# A helical minibinder on a DUF1330 surface

The starting design is a 68-residue minibinder that lays its first two helices, and the loop between them, against a DUF1330 domain-containing protein from a Rhodospirillaceae bacterium.

Target sequence: MAKKRRPTAAQFRELSDHPRKGPIQMINLLKFRDRAQYNDGEVENSDVSGREAYGRYGKLVGEIVAGLGGCVIWSGTPEVVAVGDDGDLWDEVAIVEYPSREAFVAMLSMPEYRAAHVHREAGLDHQKLIECRPGGDAFS

Starting binder sequence: SDDDLDELLEFIEAFLKFAKKNGMKNRKNYRAYLFELADEYLEEAGLDDEEAAEELAEKVRSLIKAYQ

Co-folded model of the target and the binder:
């Protein structure tokens, strides 16, 4: 379960060892639980959907990212897989820009982020998180 | 499991290496984060006894010291 929502050590090393400085854009492909899974006493209002629980995290983390100099540059709710498999229908897609890799890694350890993260764990079933360099070459 | 413990310790080491290389200043914050990851591992593994917690905490402290 946790490895579907967290990087492996190898993935984190590849991200953390990457030599390119400057902004990164994280593509978030999100699949929510049907119902939130909080630990007992973790929050007062725990009987909510996974999407609603993740939304608590999303609101808090949006403010944190802005404070670090980043932003959510795009988001959308998938409705149809036009090409692909049934498992390719994600519940939400977002692109989040951070000013640097260092900002992203530092965020993970911030007390405010750690407090918000409980909502992500309660609401999120699994994800893909893919780091991109801004500006794709194939369309330029 | 042993594979999950190895993954945790390797992640912690990679984080500490990154923090040292990049001069991350909030040492209290990221130490707390790393111990929180250790606590989450113990909970997920069903290892909530005091001996297991102290053994893991000592391993985390050793890694922190190695990258000071």
């Amino acid at each position: 379960m946790a490895k579907k929502r967290r990087p492996t050590a190898a993935q984190f090393r590849e991200l953390s060892d990457h030599p390119r400085k400057g902004p990164i854009q994280m593509i978030n492909l999100l699949k929510f639980r049907d119902r939130a899974q909080y630990n007992d006493g973790e929050v007062e209002n725990s009987d909510v959907s996974g999407r609603e629980a993740y939304g608590r995290y999303g609101k808090l983390v949006g403010e944190i990212v802005a404070g670090l100099g980043g932003c959510v540059i795009w988001s959308g709710t998938p409705e149809v897989v036009a090409v692909g498999d049934d498992g390719d229908l994600w519940d939400e897609v977002a692109i989040v820009e951070y000013p640097s890799r260092e900002a992203f890694v530092a965020m993970l350890s911030m007390p405010e982020y750690r407090a918000a993260h409980v909502h992500r764990e309660a609401g999120l079933d699994h994800q893909k998180l893919i780091e991109c360099r801004p500006g794709g070459d194939a369309f330029s | 499991s042993d594979d999950d413990l190895d993954e945790l310790l390797e992640f912690i080491e990679a984080f500490l290496k990154f923090a040292k290389k990049n001069g991350m200043k909030n040492r209290k914050n990221y130490r707390a984060y790393l111990f929180e990851l250790a606590d989450e591992y113990l909970e997920e593994a069903g290892l909530d006894d005091e001996e297991a917690a102290e053994e893991l905490a000592e391993k985390v402290r050793s890694l922190i010291k190695a990258y000071q």

On binder helix 1, Phe11, Ala14, Phe15 and Phe18 cover a patch around target Phe12 and Val105, while Glu10 forms a salt bridge with target Arg13. The loop's Met24 rests against target Ala106. On helix 2, Tyr33 lies across target Leu108, Ser109 and Arg114, and Glu36 and Glu40 pair with target Arg114 and Arg6, respectively.

All structures and binding outcomes here are computed predictions, and experiments might show otherwise. Each step mutates the running best, which at first is the starting design.

## The contact faces of the two helices

The first step is Glu7Asp, in helix 1. In terms of predicted binding, it makes the binder superior to the starting design. Glu7 hydrogen-bonds to the backbone of target Ala9. Aspartate keeps that bond, meets target Thr8 and forms a salt bridge with target Arg6, while binder Phe11 and Leu37 reach target Pro7 and Arg6, respectively. The shorter acid may fit this stretch more closely, and Asp7 is carried forward.

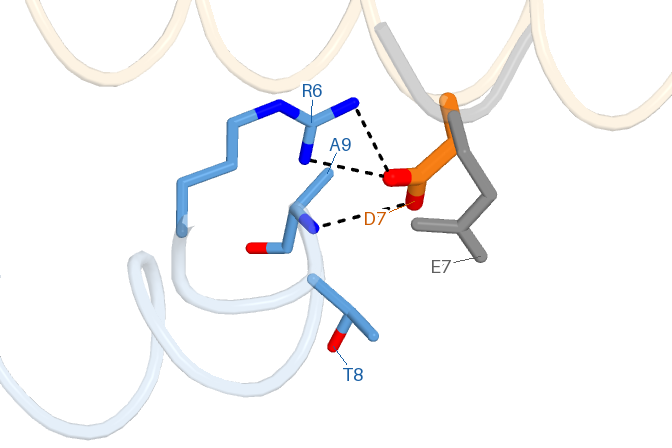
Glu7Asp beside target Arg6, Thr8 and Ala9, with the old side chain gray, the new one orange and target residues blue. These views use one predicted model apiece and draw its polar contacts as dashes; the text goes by what most predictions agree on, which may be fewer bonds.

The next step combines Phe11Asp, Ala14Trp and Phe18Leu in helix 1. Judged against the running best, the variant's modelled hold is far looser. All three original residues touch target Phe12, with Phe11 extending toward target Pro7 and Phe18 toward target Val105. The variant cannot be placed reliably on the target. A buried charge, crowding and lost aromatic surface are all plausible causes, but they cannot be separated.

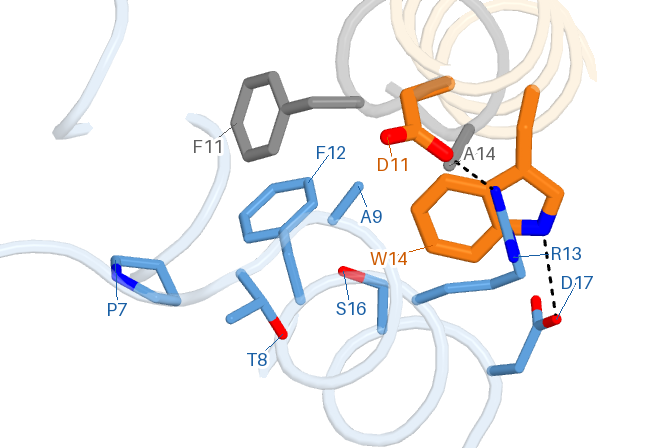
Phe11Asp and Ala14Trp with target residues including Ala9, Phe12 and Arg13.

Tyr33Arg alters helix 2, and predicted affinity goes down sharply. Arginine still meets target Ser109 and Arg114 but gives up the tyrosine's contact with target Leu108. Binder Asp7, Phe11 and Leu37 also lose target Arg6. A neutral ring probably suits this site better than a flexible cation placed beside another arginine.

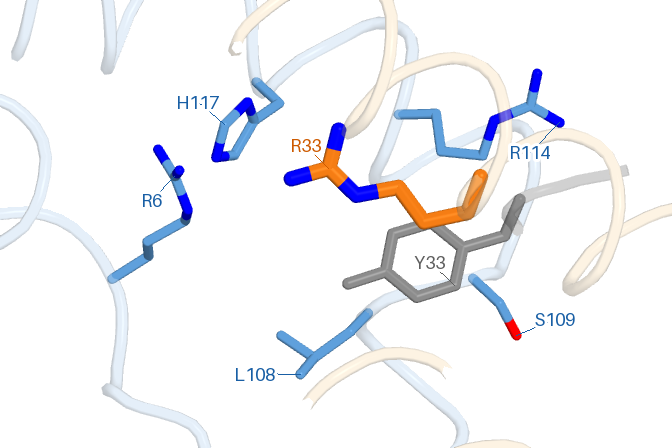
Tyr33Arg with target Arg6, Leu108, Ser109, Arg114 and His117.

After Asp7Tyr, Phe11Trp and Phe15Tyr, the binder is expected to show a large loss in affinity. Tyr7 and Trp11 hydrogen-bond to the backbone of target Pro7, and Tyr15 to target Ser109 and the Val105 backbone. However, Asp7's links to target Arg6 and Ala9 disappear, as does binder Glu10's salt bridge with target Arg13. The new hydrogen bonds apparently fail to repay the disruption, though no single mutation can be blamed.

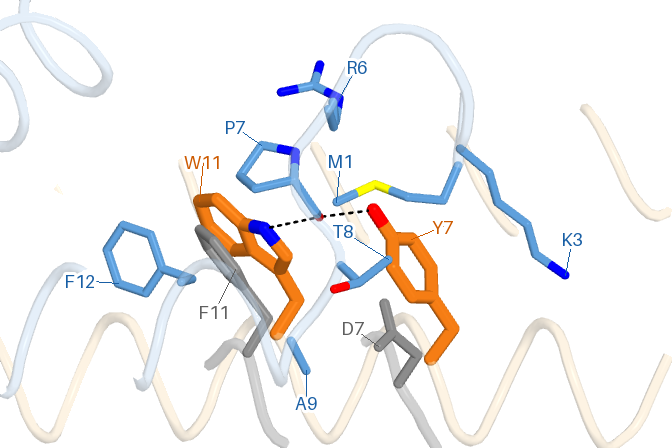
Phe11Trp and Asp7Tyr with target residues including Arg6, Pro7 and Phe12.

With Phe15Tyr, Asn22Glu and Glu36Leu, the binder is predicted to bind about as avidly as the running best. Tyr15 adds a hydrogen bond to the backbone of target Val105. Glu22 pairs with target Lys21 but brings a negative charge close to target Glu102, which the neutral asparagine also touches. Leu36 forfeits the salt bridge to target Arg114. Gains and losses may cancel, and the running best stands.

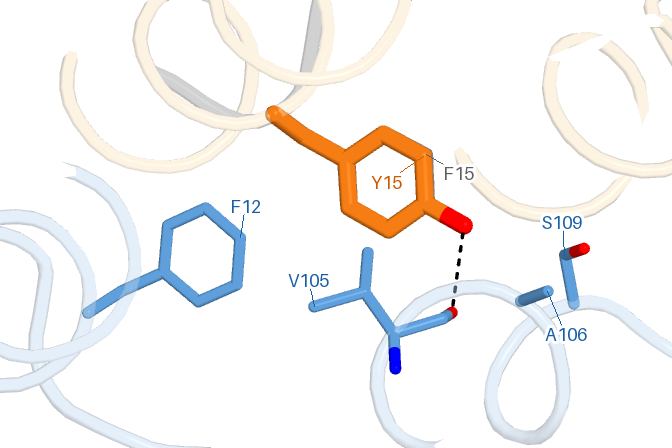
Phe15Tyr with target Phe12, Val105, Ala106 and Ser109.

## Around target Ser109 and Arg114

In terms of modelled binding, Tyr30Gln in helix 2 makes the binder superior to the running best. Both side chains only graze target Ser109, so the contacts do not explain the result. Gln30 joins Asp7 in the running best.

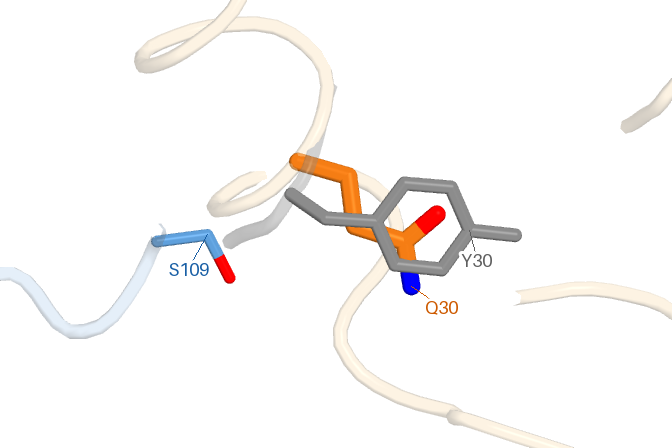
Tyr30Gln beside target Ser109.

Phe15Tyr now comes alone, and the computed hold is neither appreciably firmer nor looser. Either ring lies against target Phe12 and Val105, and this time the tyrosine makes no hydrogen bond to the target. The hydroxyl seems to be tolerated without adding much, so Phe15 stays.

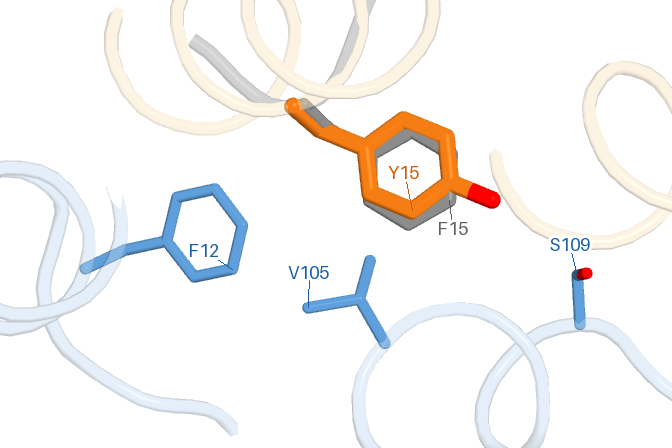
Phe15Tyr with target Phe12, Val105 and Ser109.

Predicted affinity for the Glu36Tyr variant goes down. The new ring on helix 2 leans against target Arg114 in place of the salt bridge, and binder Tyr33 loses its own contact with that arginine. Lost charge pairing may contribute, but Leu36 also removes it in an earlier combination that breaks even. The ring's disturbance of the Tyr33 contact may therefore matter too.

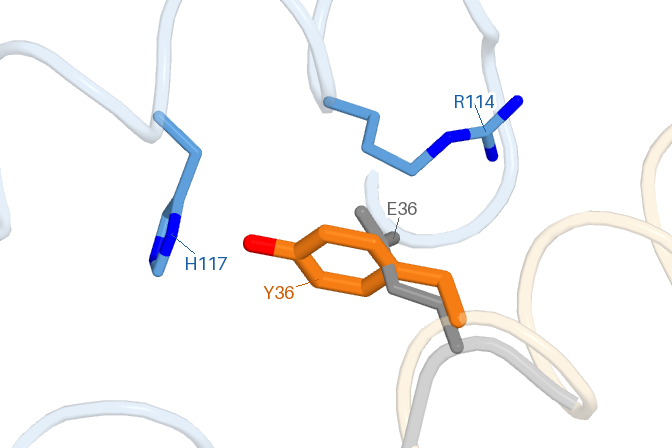
Glu36Tyr with target Arg114 and His117.

## The loop and the interface margins

After Met24Leu in the loop, the binder is expected to show rough parity with the running best. Methionine touches target Val105 and Ala106, whereas leucine reaches only Ala106. The shorter hydrophobic side chain appears sufficient, but the running best is unchanged.

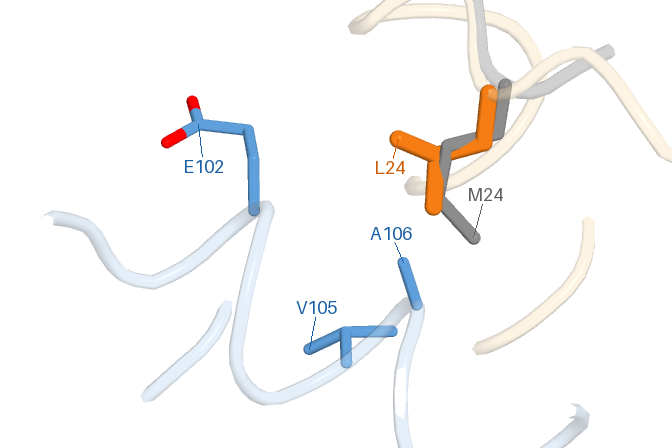
Met24Leu with target Glu102, Val105 and Ala106.

The binder with Asp4Glu, Lys21Arg and Glu36Asp should, by prediction, bind about as avidly as the running best. Position 4 remains marginal. Binder Lys21 has no steady partner, but arginine there pairs with target Asp17 and hydrogen-bonds to the backbone of target Ser16. Asp36 keeps the bridge to target Arg114. Meanwhile binder Asp7 and Phe11 lose target Arg6, and binder Tyr33 loses target Arg114. The exchange seems about even, and none of these mutations is kept.

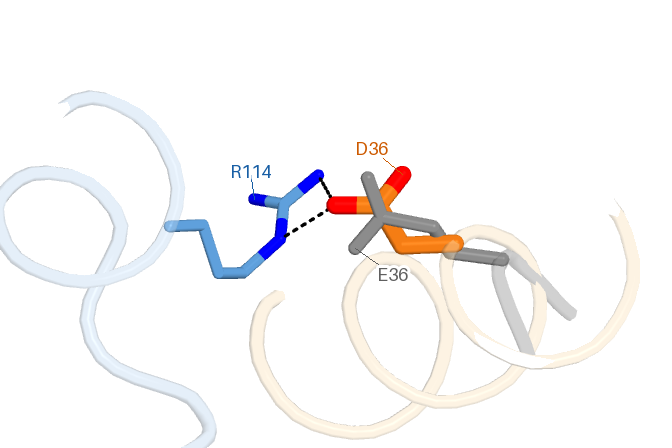
Glu36Asp beside target Arg114.

In terms of predicted binding, Ala14Gly leaves the binder on par with the running best. Alanine's methyl group rests on target Phe12, which glycine scarcely reaches. Binder Phe18 gains contact with that same ring, perhaps compensating. Ala14 is retained.

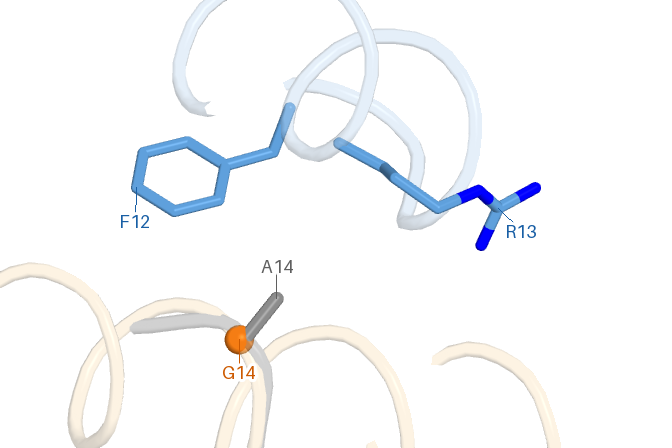
Ala14Gly with target Phe12 and Arg13.

The following step joins Met24Leu with Asn29Asp and Glu43Arg in helix 2. Judged against the running best, the variant's modelled hold is firmer. Leu24 again touches only target Ala106, Asp29 lies against target Pro111 as asparagine does, and Arg43 brushes target Asn39 where glutamate has no steady partner.

These contacts do not account for the gain, particularly as binder Asp7 loses its salt bridge and binder Glu40 and Glu44 approach the like-charged target Glu121. Met24Leu is neutral alone, which points to the other mutations or to the combination. All three are carried forward.

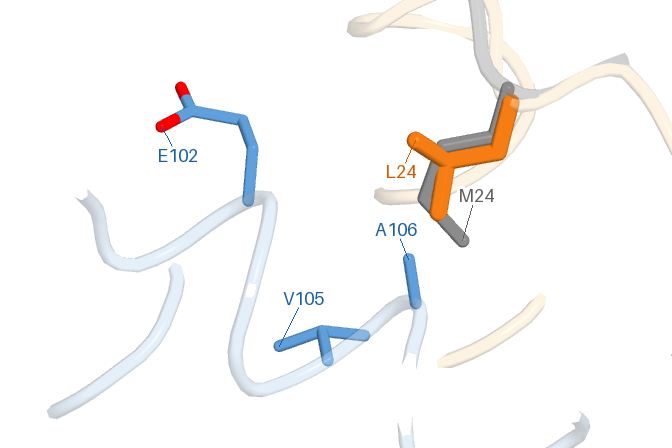
Met24Leu beside target Glu102, Val105 and Ala106.

## Helix 1 over target Ala9, Phe12 and Val105

Predicted affinity for the Phe15Met variant goes down steeply. Methionine still touches target Phe12 and Val105, but binder Ala14 loses target Arg13 and binder Leu24 loses target Ala106. Renewed contacts with target Arg6 and Pro7 do not rescue it. A flexible chain probably fills this space less well than the flat ring shared by phenylalanine and tyrosine.

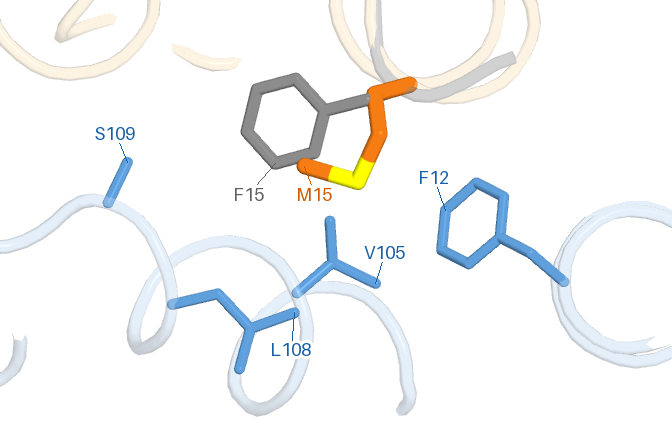
Phe15Met with target Phe12, Val105, Leu108 and Ser109.

After Phe15Leu, the binder is expected to show a loss in affinity. Leucine keeps target Phe12 but no longer reaches target Val105. This again suggests that position 15 needs aromatic shape as well as hydrophobicity, although the contacts leave unclear why leucine costs less than methionine.

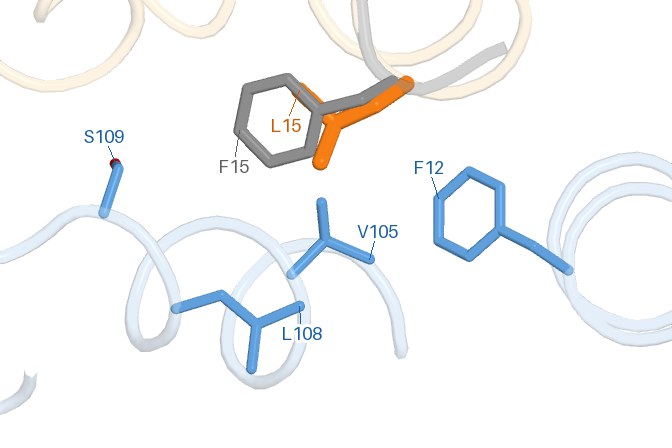
Phe15Leu with target Phe12, Val105, Leu108 and Ser109.

With Asp7Gln, Asn22Lys and Arg43Gln, the binder is predicted to bind less avidly than the running best. Gln7 keeps the hydrogen bond to target Ala9 but loses target Thr8. Lys22 adds a salt bridge to target Glu102, Gln43 stays at the fringe near target Asn39, and the like-charge approaches to target Glu121 vanish. Tidier charge pairing is thus not enough. Losing aspartate's close fit may matter, but this step does not isolate it.

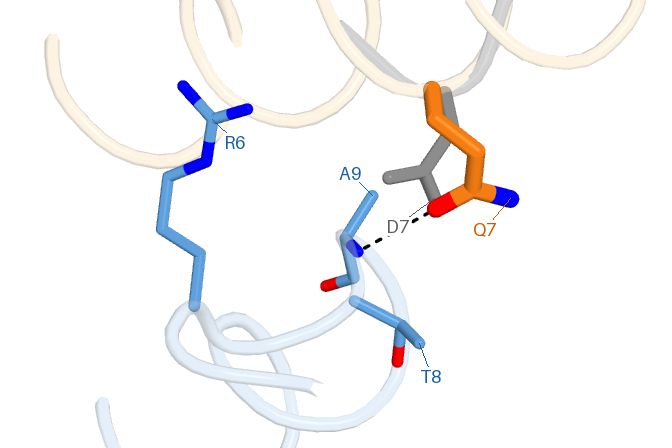
Asp7Gln with target Arg6, Thr8 and Ala9.

In terms of computed binding, Asp7Gly, Phe11Leu and Ala32Gly together make the binder far inferior to the running best. Gly7 loses both the contact with target Thr8 and the hydrogen bond to target Ala9. Leu11 still meets target Ala9 and Phe12, and position 32 remains peripheral. Binder Glu10 and Tyr33 also let go of target Arg13 and Arg114, respectively. Smaller side chains and glycine's tendency to loosen helices could both contribute.

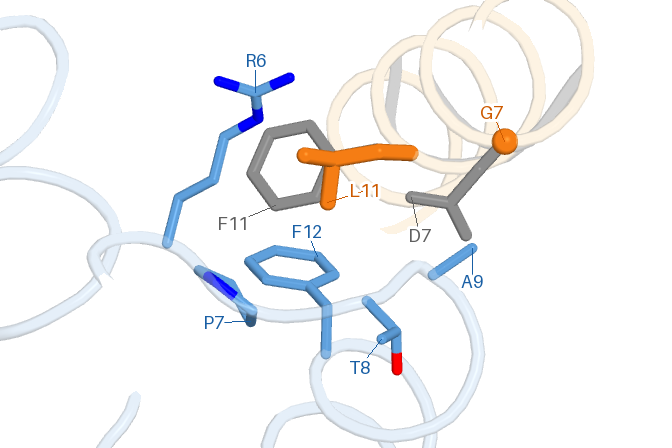
Phe11Leu and Asp7Gly with target Arg6, Pro7, Thr8, Ala9 and Phe12.

Judged against the running best, the Phe11Met variant's predicted hold is looser. Both residues touch target Ala9 and Phe12, so the partners alone do not explain the loss. A rigid phenyl ring may simply fit them more closely, which is consistent with the poor results of combinations containing Asp11, Trp11 or Leu11.

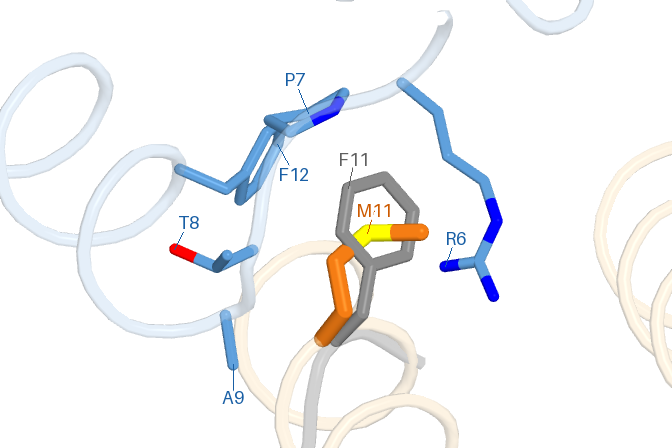
Phe11Met with target Arg6, Pro7, Thr8, Ala9 and Phe12.

## The loop and helix 2 beside target Pro111 and Arg114

For the variant with Leu24Arg, Asp29Leu and Ala32Tyr, predicted affinity goes down sharply. Arg24 gives up leucine's contact with target Ala106 and finds no lasting replacement. Leu29 stays against target Pro111, while Tyr32 lacks even alanine's glancing contact with target Arg114. Loss of the loop's hydrophobic contact is one plausible cause, but either helix mutation could share the responsibility.

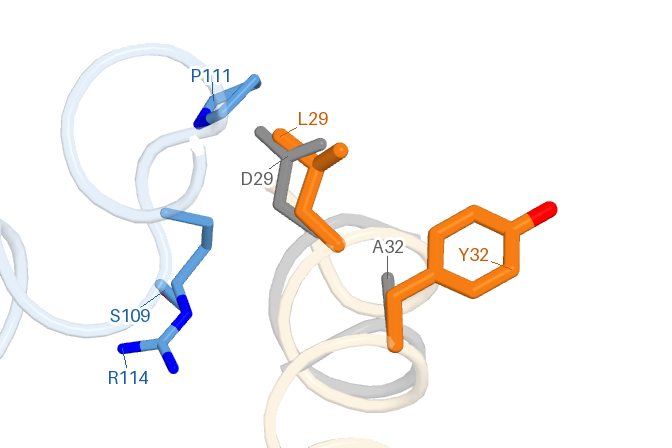
Asp29Leu and Ala32Tyr with target Ser109, Pro111 and Arg114.

After Glu36Asp alone, the binder is expected to show about the same affinity as the running best. Glutamate both lies along target Arg114 and pairs with its charge, whereas aspartate keeps only the salt bridge. Either acid appears adequate, and Glu36 stays.

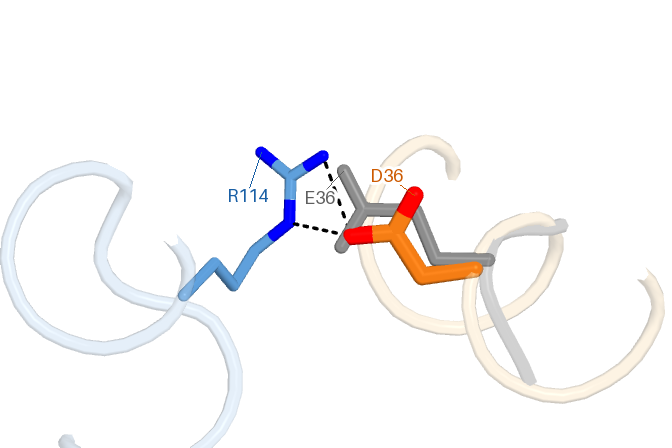
Glu36Asp with target Arg114.

## The interface as a whole

The best design overall carries Glu7Asp, Met24Leu, Asn29Asp, Tyr30Gln and Glu43Arg. It is predicted to bind far better than the starting design, and its interface is modelled with confidence.

Final binder sequence: SDDDLDDLLEFIEAFLKFAKKNGLKNRKDQRAYLFELADEYLREAGLDDEEAAEELAEKVRSLIKAYQ

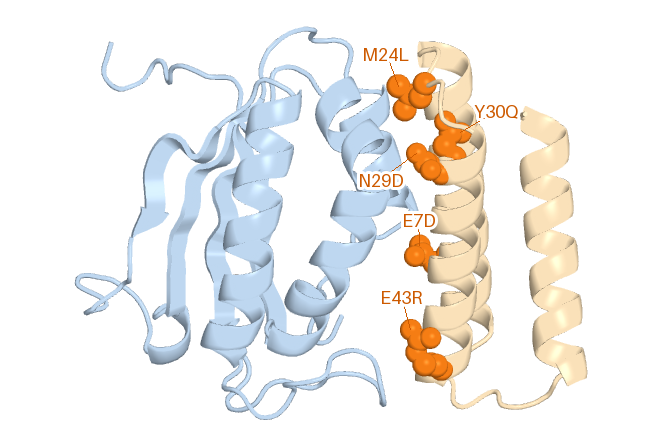
The final complex, with the target pale blue, the binder pale orange and side chains that differ from the start as orange spheres.

The predictions favor an aromatic core over target Ala9, Phe12 and Val105, with phenylalanine at binder position 11 and phenylalanine or tyrosine at 15. A small residue at 14 and Phe18 complete this face, although Phe18 is never tested alone. On helix 2, Tyr33 is strongly preferred to arginine against target Leu108, Ser109 and Arg114.

Around that core, the favored binder has aspartate at 7 for the target's Ala9 backbone, retains Glu10 opposite target Arg13, and offers either acid at 36 to target Arg114. Leucine or methionine at 24 covers target Ala106. Gln30 helps, as does the combination of Leu24, Asp29 and Arg43, for reasons the contacts do not reveal.

The predictions argue against aliphatic replacements at 11 and 15, arginine at 33 and tyrosine at 36. Less certainly, because the evidence comes from combinations, they also disfavor glycine at 7, bulk at 14 and charge at 11 or 24. Extra hydrogen bonds and salt bridges bring no dependable predicted gain, so preserving the fit of the aromatic core comes first.